The target is an alpha/beta hydrolase from Erysipelotrichales.

Target sequence: MDWVVNELKPMIDQKYRTIPFRECTGIGGSSMGGLMAFYTVIRYNQLFSKAACLSPALSLCIHQLQEEMNHHDLNKDTRVYWSFGTGEVSNVQFFLKNIQLFNDEIVRREAQSYIHIVRNGGHNEATWGKQNQLYFDVLWK

Starting minibinder sequence: MSSEEKMEAFIKLLDIFEDNGKSPKEIQKVLRRAAKEPSPEGKKKALKEEAKELGVDPSLFDKSAEAYKDFNIFYFDKDDLPNN

Structure prediction before any mutation:
Amino acid sequence: MDWVVNELKPMIDQKYRTIPFRECTGIGGSSMGGLMAFYTVIRYNQLFSKAACLSPALSLCIHQLQEEMNHHDLNKDTRVYWSFGTGEVSNVQFFLKNIQLFNDEIVRREAQSYIHIVRNGGHNEATWGKQNQLYFDVLWK
Amino acid sequence: MSSEEKMEAFIKLLDIFEDNGKSPKEIQKVLRRAAKEPSPEGKKKALKEEAKELGVDPSLFDKSAEAYKDFNIFYFDKDDLPNN
């Protein structure tokens, strides 16, 4: 009975060569994409271990996100990077408080969450495009 | 479209694939491909092509390209990590 050696093992080996491992897989975005990235890592935590959420539009969907988190386990190897520019709005503390709400829940579940505040950063590609190395370093350490 | 409506559209996009029996890994492939398209029209086309390849009726994704305008996500994995 050589089915395991001749058929199953080659199928498993080929599958792993073509499908990324969860621990190597992340999603990110800016503004609405930052919100979508966070939602995706929560909803599909079995496939995504990393999220980069740049200037996320959290205030629009706080209750939806909280409910989604309440219905999903969060693996402890999950890492979320948040960024927010102080030049984006006049009420910086309100915006930061919304990020902190989800940061605290992630930490409570024993996963990892990091907040990077960009001094004078705006809600624009110039602020977001320069963070690539930083969130890779944070998420993959 | 309001930001809330855009988020609902994103959630519905994911729901459509799940309701049609696609695995989380198949959905990950869809998100990966859509993330690589630079324009809303390109993202819409990619989603419809993935739906067809997965056996999902692509007409379910006939929303205007504007629904995908702020689909500003990126996908990264081990092969995309800086090695410097």
């Amino acid at each position: 009975m050589d089915w395991v050696v001749n058929e199953l093992k080659p199928m498993i080996d080929q599958k792993y060569r073509t499908i990324p491992f969860r621990e190597c897989t992340g999603i990110g975005g800016s503004s609405m994409g930052g919100l979508m990235a966070f939602y995706t890592v929560i909803r599909y935590n079995q496939l995504f271990s990393k999220a980069a959420c740049l200037s996320p539009a959290l205030s629009l969907c706080i209750h939806q996100l909280q409910e989604e988190m309440n219905h999903h386990d969060l693996n402890k190897d999950t890492r979320v990077y948040w960024s927010f520019g102080t030049g984006e709005v006049s009420n910086v503390q309100f915006f930061l408080k919304n990020i902190q709400l989800f940061n605290d829940e992630i930490v409570r579940r024993e996963a990892q969450s990091y907040i990077h505040i960009v001094r004078n950063g705006g809600h624009n590609e110039a602020t977001w495009g320069k963070q690539n190395q930083l969130y890779f370093d944070v998420l993959w350490k | 479209m309001s930001s809330e409506e855009k988020m609902e559209a994103f959630i519905k996009l994911l729901d459509i694939f799940e309701d049609n029996g696609k695995s989380p890994k198949e959905i990950q492939k869809v998100l990966r491909r859509a993330a690589k398209e630079p324009s809303p029209e390109g993202k819409k086309k990619a989603l419809k092509e993935e739906a067809k390849e997965l056996g999902v009726d692509p007409s379910l994704f006939d929303k205007s390209a504007e629904a995908y305008k702020d689909f500003n996500i990126f996908y990264f994995d081990k092969d995309d990590l800086p090695n410097n």

Every binding verdict here rests on a modelled complex, so structures and outcomes alike are computed, not measured.

## Trial 1

Problem: How does F10→V + I73→W in the binder change predicted affinity for the target?

Solution: It probably lowers it, so the starting design remains the running best. Before the mutations, F10 in the binder's first helix lies against target M36 and Y39, and I73 in its strand meets target I27, G33 and M36. The variant has no reliable placement. Valine may leave a gap, or tryptophan may crowd its site.

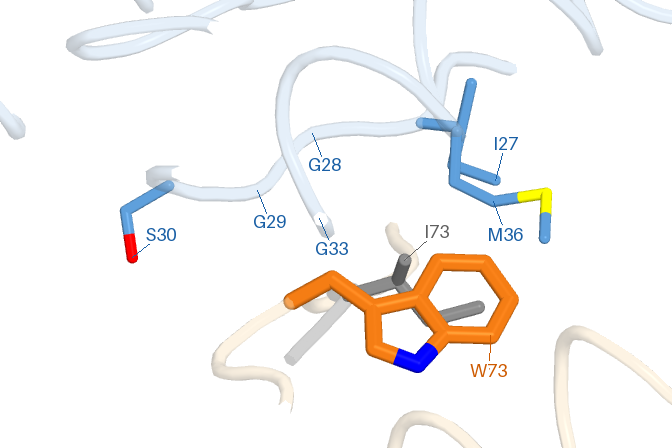
I73→W near target I27, G33 and M36, with the old side chain gray, the new one orange and target residues blue. The close-ups each come from a single predicted structure, whose polar contacts are dashed; a bond that most other predictions lack is treated as absent in the text.

## Trial 2

Problem: Going by the prediction, is F10→L + D70→Q + N72→Q + L81→M something I'd regret ordering?

Solution: Probably; predicted binding gets worse. In the running best, F10 touches target M36 and Y39, D70 touches target M32, and L81 touches target F136 and W140. Binder N72 hydrogen-bonds to target S30, an arrangement that the longer glutamine might upset. With four mutations and no trustworthy model of the complex, the cause stays open.

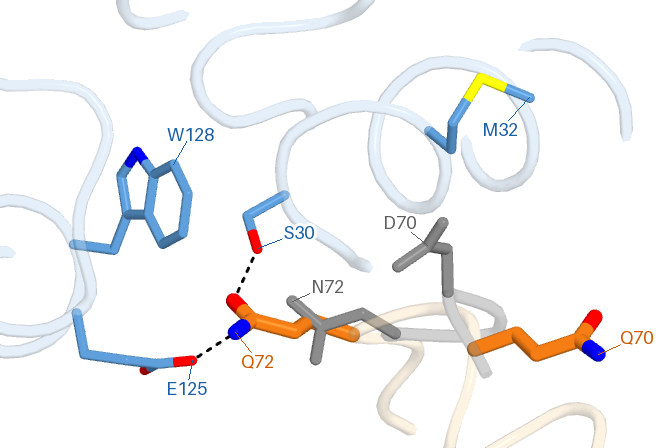
N72→Q and D70→Q beside target S30, M32, E125 and W128.

## Trial 3

Problem: Tell me if M7→H + Y68→F compromises predicted binding.

Solution: It doesn't; predicted binding strengthens, and this becomes the running best. Histidine in the first helix keeps methionine's contacts with target L35, M36 and C61, gives up target Y39 and hydrogen-bonds to target Q64. Binder position 68 has no lasting target contact before or after. The new bond may help, but neither mutation is tested alone.

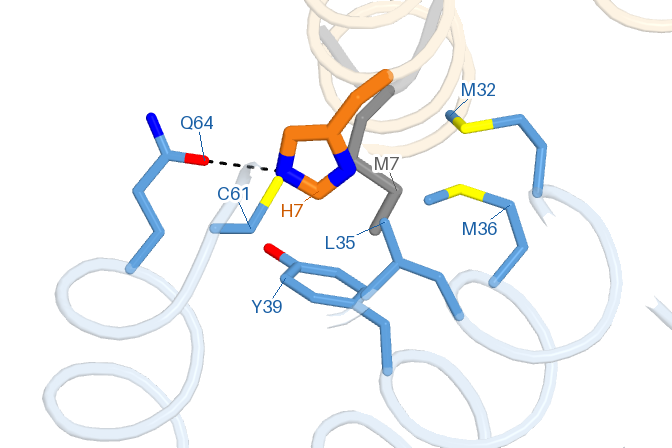
M7→H among target L35, M36, Y39, C61 and Q64.

## Trial 4

Problem: Is predicted binding worse or better with F76→W?

Solution: Much worse. Binder F76 pairs its backbone with target G26 and sets its ring among target G26, I27, A52, L139 and W140. With tryptophan, the binder cannot be placed with confidence. The likely inference is that this hydrophobic pocket fits a single ring but not the larger indole.

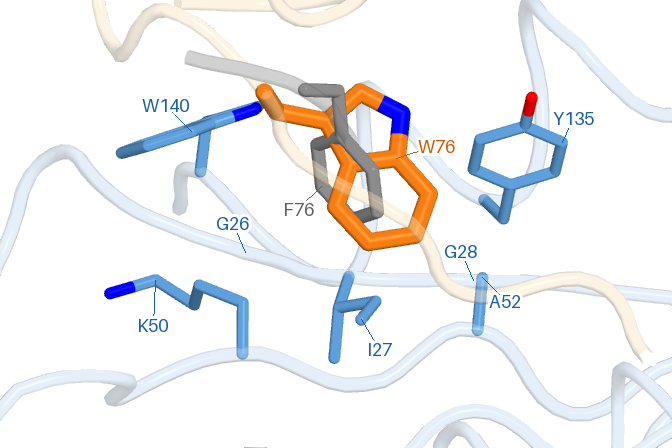
F76→W with target G26, I27, A52 and W140.

## Trial 5

Problem: True or false: the H7→L + L14→M + I73→E + K78→E variant is predicted to outperform the running best.

Solution: False, it is predicted to underperform. Binder L7 loses histidine's contacts with target M36 and Q64, and M14 keeps target Y44 but loses Y39 and R43. Binder E73 leaves target I27 and only grazes G28, while E78 stays near target W140 but lacks lysine's backbone bond to C24. The binder also shifts. A charge at the hydrophobic position 73 is one plausible culprit among several.

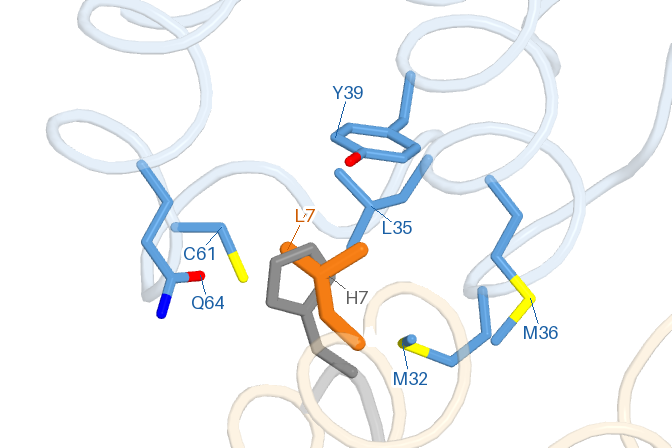
H7→L near target L35, M36, C61 and Q64.

## Trial 6

Problem: Quick sanity check on E18→I: predicted gain, loss, or wash?

Solution: A predicted loss. Binder E18, in the first helix, forms a salt bridge with target R43 and a hydrogen bond to Y44. Isoleucine can make neither and merely rests against Y44. The binder shifts, and its H7 loses the bond to target Q64, suggesting that the glutamate helps hold the whole helix in position.

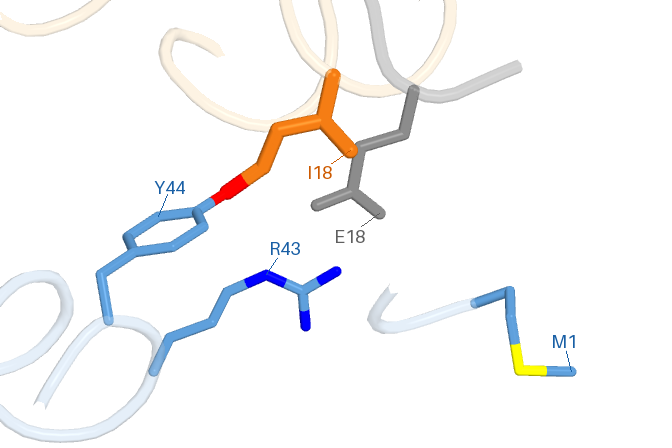
E18→I beside target R43 and Y44.

## Trial 7

Problem: How does L31→Y change predicted affinity for the target?

Solution: It probably lowers it sharply. Binder L31, in the second helix, only brushes target T40, yet the tyrosine variant yields no dependable complex. So faint a contact does not explain the drop. The larger, more polar ring may clash with the target or disturb the binder's own packing.

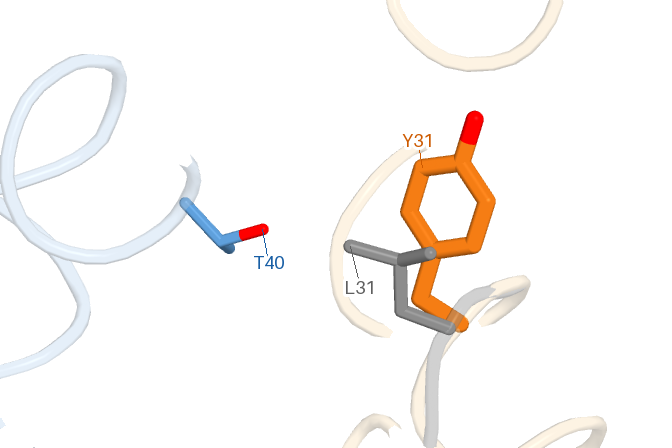
L31→Y next to target T40.

## Trial 8

Problem: On predicted binding, would I regret ordering F10→V + I27→V + F71→I + N72→T?

Solution: Probably; predicted binding gets far worse. In the running best, F10 meets target M36, binder I27 meets target Y44, F71 covers target M32 and M36, and N72 hydrogen-bonds to target S30 and E125. The variant's placement is uncertain. Shrinking three hydrophobic side chains could hollow out the interface, and threonine may not reproduce asparagine's bonds.

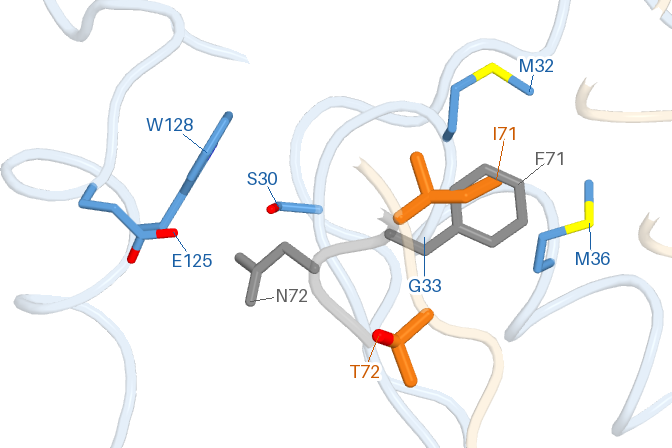
N72→T and F71→I near target S30, M32, M36 and E125.

## Trial 9

Problem: Tell me if Y75→F compromises binding in the prediction.

Solution: It doesn't; predicted binding is far stronger, and the mutation joins the running best. This strand residue keeps its contact with target F48 and trades target T25 for I27, while binder I73 regains contact with target G33. Only a hydroxyl is removed, so the plain ring presumably settles better into this hydrophobic patch.

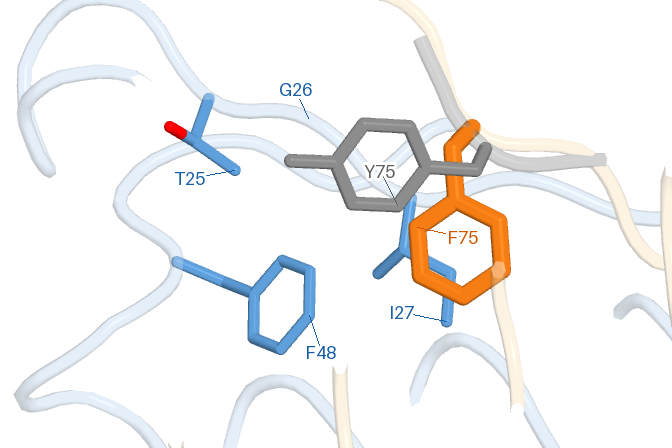
Y75→F with target T25, I27 and F48.

## Trial 10

Problem: Is binding expected to be worse or better with S3→Y + E4→L?

Solution: Far worse. At the start of the first helix, binder S3 sits against target L60, which E4 just skims. Larger or greasier side chains might seem to suit a leucine neighbor, but no credible complex emerges. Tyrosine may lack room, though the two mutations are not separated.

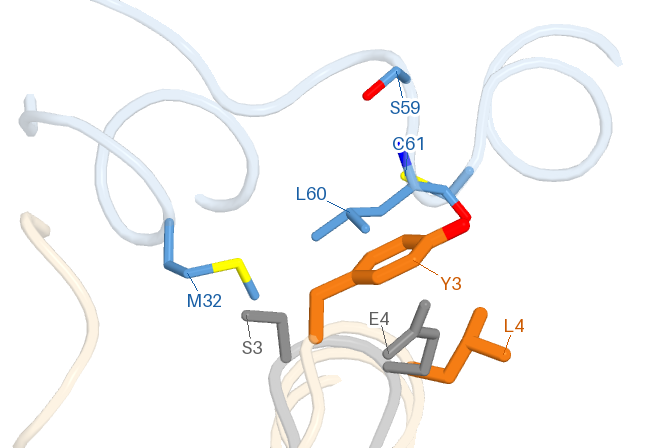
S3→Y and E4→L near target M32, L60 and C61.

## Trial 11

Problem: True or false: the E18→L variant would outperform the running best in predicted binding.

Solution: False, it is predicted to underperform by a wide margin. Like isoleucine, leucine touches target Y44 but forfeits the hydrogen bond to it and the salt bridge with target R43. Binder D15 picks up a bond to Y44, while binder S3, H7 and L14 each lose a contact. Both substitutions suggest that hydrophobic packing cannot replace this carboxylate.

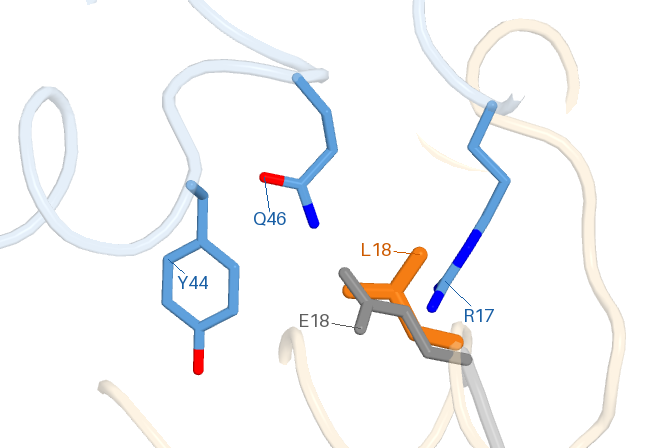
E18→L with target R17, Y44 and Q46.

## Trial 12

Problem: Quick check on H7→M + V56→I + D70→G + P82→E: gain, loss, or wash in predicted binding?

Solution: A predicted gain, and all four mutations carry forward. The restored methionine gives up the hydrogen bond to target Q64 but nestles among target M36, Y39, C61, Q64 and L65. Binder S3 and K6 now reach target M32, and F10 regains target Y39. None of the other three new residues touches the target steadily. Methionine's flexible chain may fill this site well, but histidine came with a gain in trial 3, so the accompanying changes may matter too.

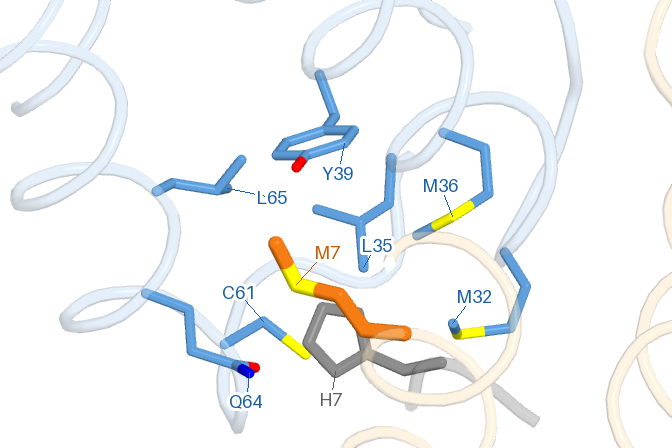
H7→M among target M36, Y39, C61, Q64 and L65.

## Trial 13

Problem: What does D77→L do to predicted affinity for the target?

Solution: It probably lowers it a great deal. At the end of the binder's strand, aspartate touches target P20, whereas leucine touches target T25. Binder F74 also loses contact with target L54. These modest changes do not account for so large a drop.

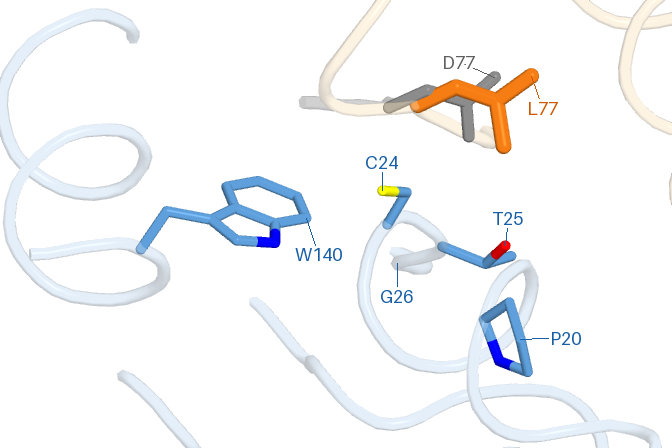
D77→L near target P20, C24 and T25.

## Trial 14

Problem: Is F74→N something I'd regret ordering, judging by predicted binding?

Solution: Probably; predicted binding gets much worse. Binder F74 lies over target G28 and G29 and reaches L54 and Y135. Asparagine keeps the backbone hydrogen bond to G28 but loses all that packing. Glycines leave room for a flat ring, and strand pairing alone apparently cannot make up for its absence.

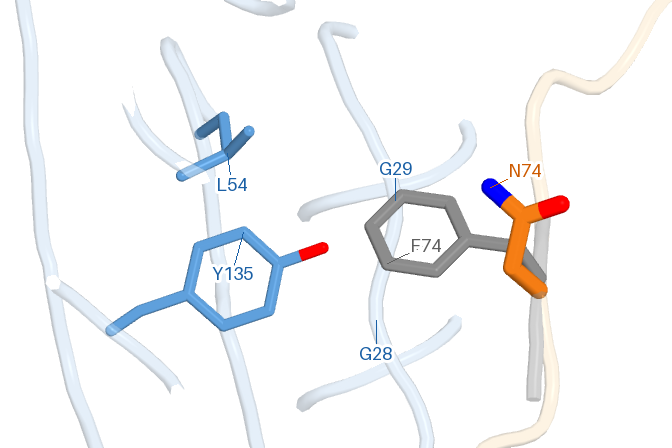
F74→N with target G28, G29, L54 and Y135.

## Trial 15

Problem: Tell me if E4→R + E18→I + P24→E + N72→E compromises predicted binding.

Solution: Yes, predicted binding is badly compromised. Binder R4 swaps target L60 for a hydrogen bond to Q64, and E24 trades target Y44 for Q46 while keeping L47. Binder I18 again lacks the polar links to target R43 and Y44. Binder E72 loses asparagine's bonds to target S30 and E125 and puts a negative charge beside E125. Repulsion may add to the cost seen earlier at position 18.

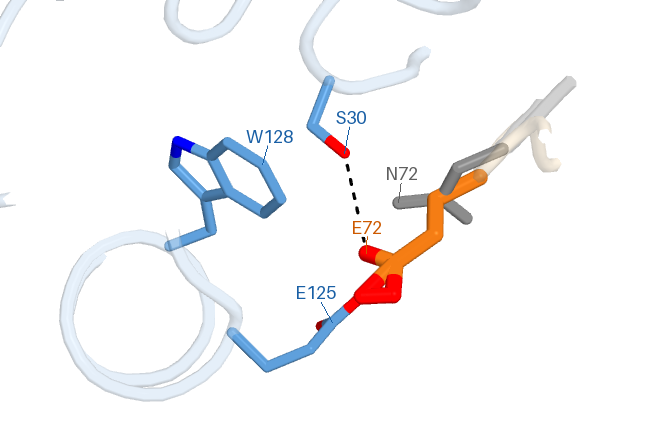
N72→E beside target S30, E125 and W128.

## Trial 16

Problem: Is predicted binding worse or better with D77→Y?

Solution: Neither; it is about the same, and the running best keeps D77. Tyrosine moves from target P20 to T25, binder F74 loses target L54, and binder Q28 gains target L47. Leucine made the first two changes as well and fared far worse, so they do not explain the difference. The aspartate's charge appears dispensable.

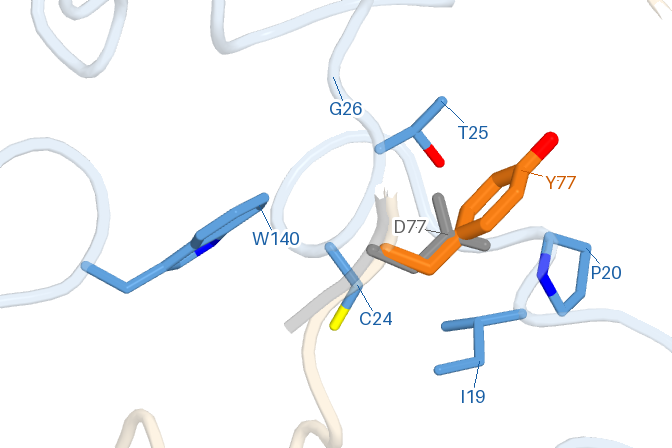
D77→Y near target P20, T25 and W140.

## What the target wants

The overall best is the design from trial 12, predicted to bind far better than the start. It differs by V56→I + Y68→F + D70→G + Y75→F + P82→E, of which only Y75→F is tested alone.

Final sequence: MSSEEKMEAFIKLLDIFEDNGKSPKEIQKVLRRAAKEPSPEGKKKALKEEAKELGIDPSLFDKSAEAFKGFNIFFFDKDDLENN

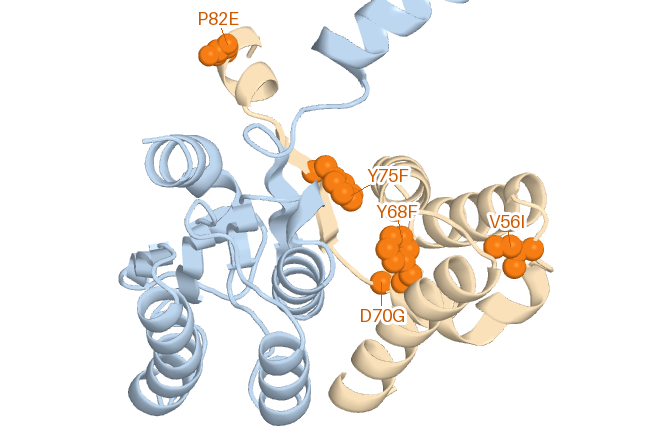
The final complex, with the target pale blue, the binder pale orange and side chains that differ from the start as orange spheres.

The predictions favor a binder strand that pairs with target G26, G28 and S30 and carries phenylalanines at 74, 75 and 76. These rings meet target L54 and Y135, target I27 and F48, and the pocket by target A52 and W140, respectively. In the binder's first helix, the predictions favor glutamate at 18 for target R43 and Y44.

With less certainty, since these positions change only in combination, they favor hydrophobic M7, F10, L14, F71 and I73 along the target surface from M32 to Y44, a neutral N72 beside target E125, and a small residue at 3.

They argue against tryptophan at 76, a hydroxyl on the ring at 75, a small polar residue at 74, leucine or isoleucine at 18, tyrosine at 31 and leucine at 77.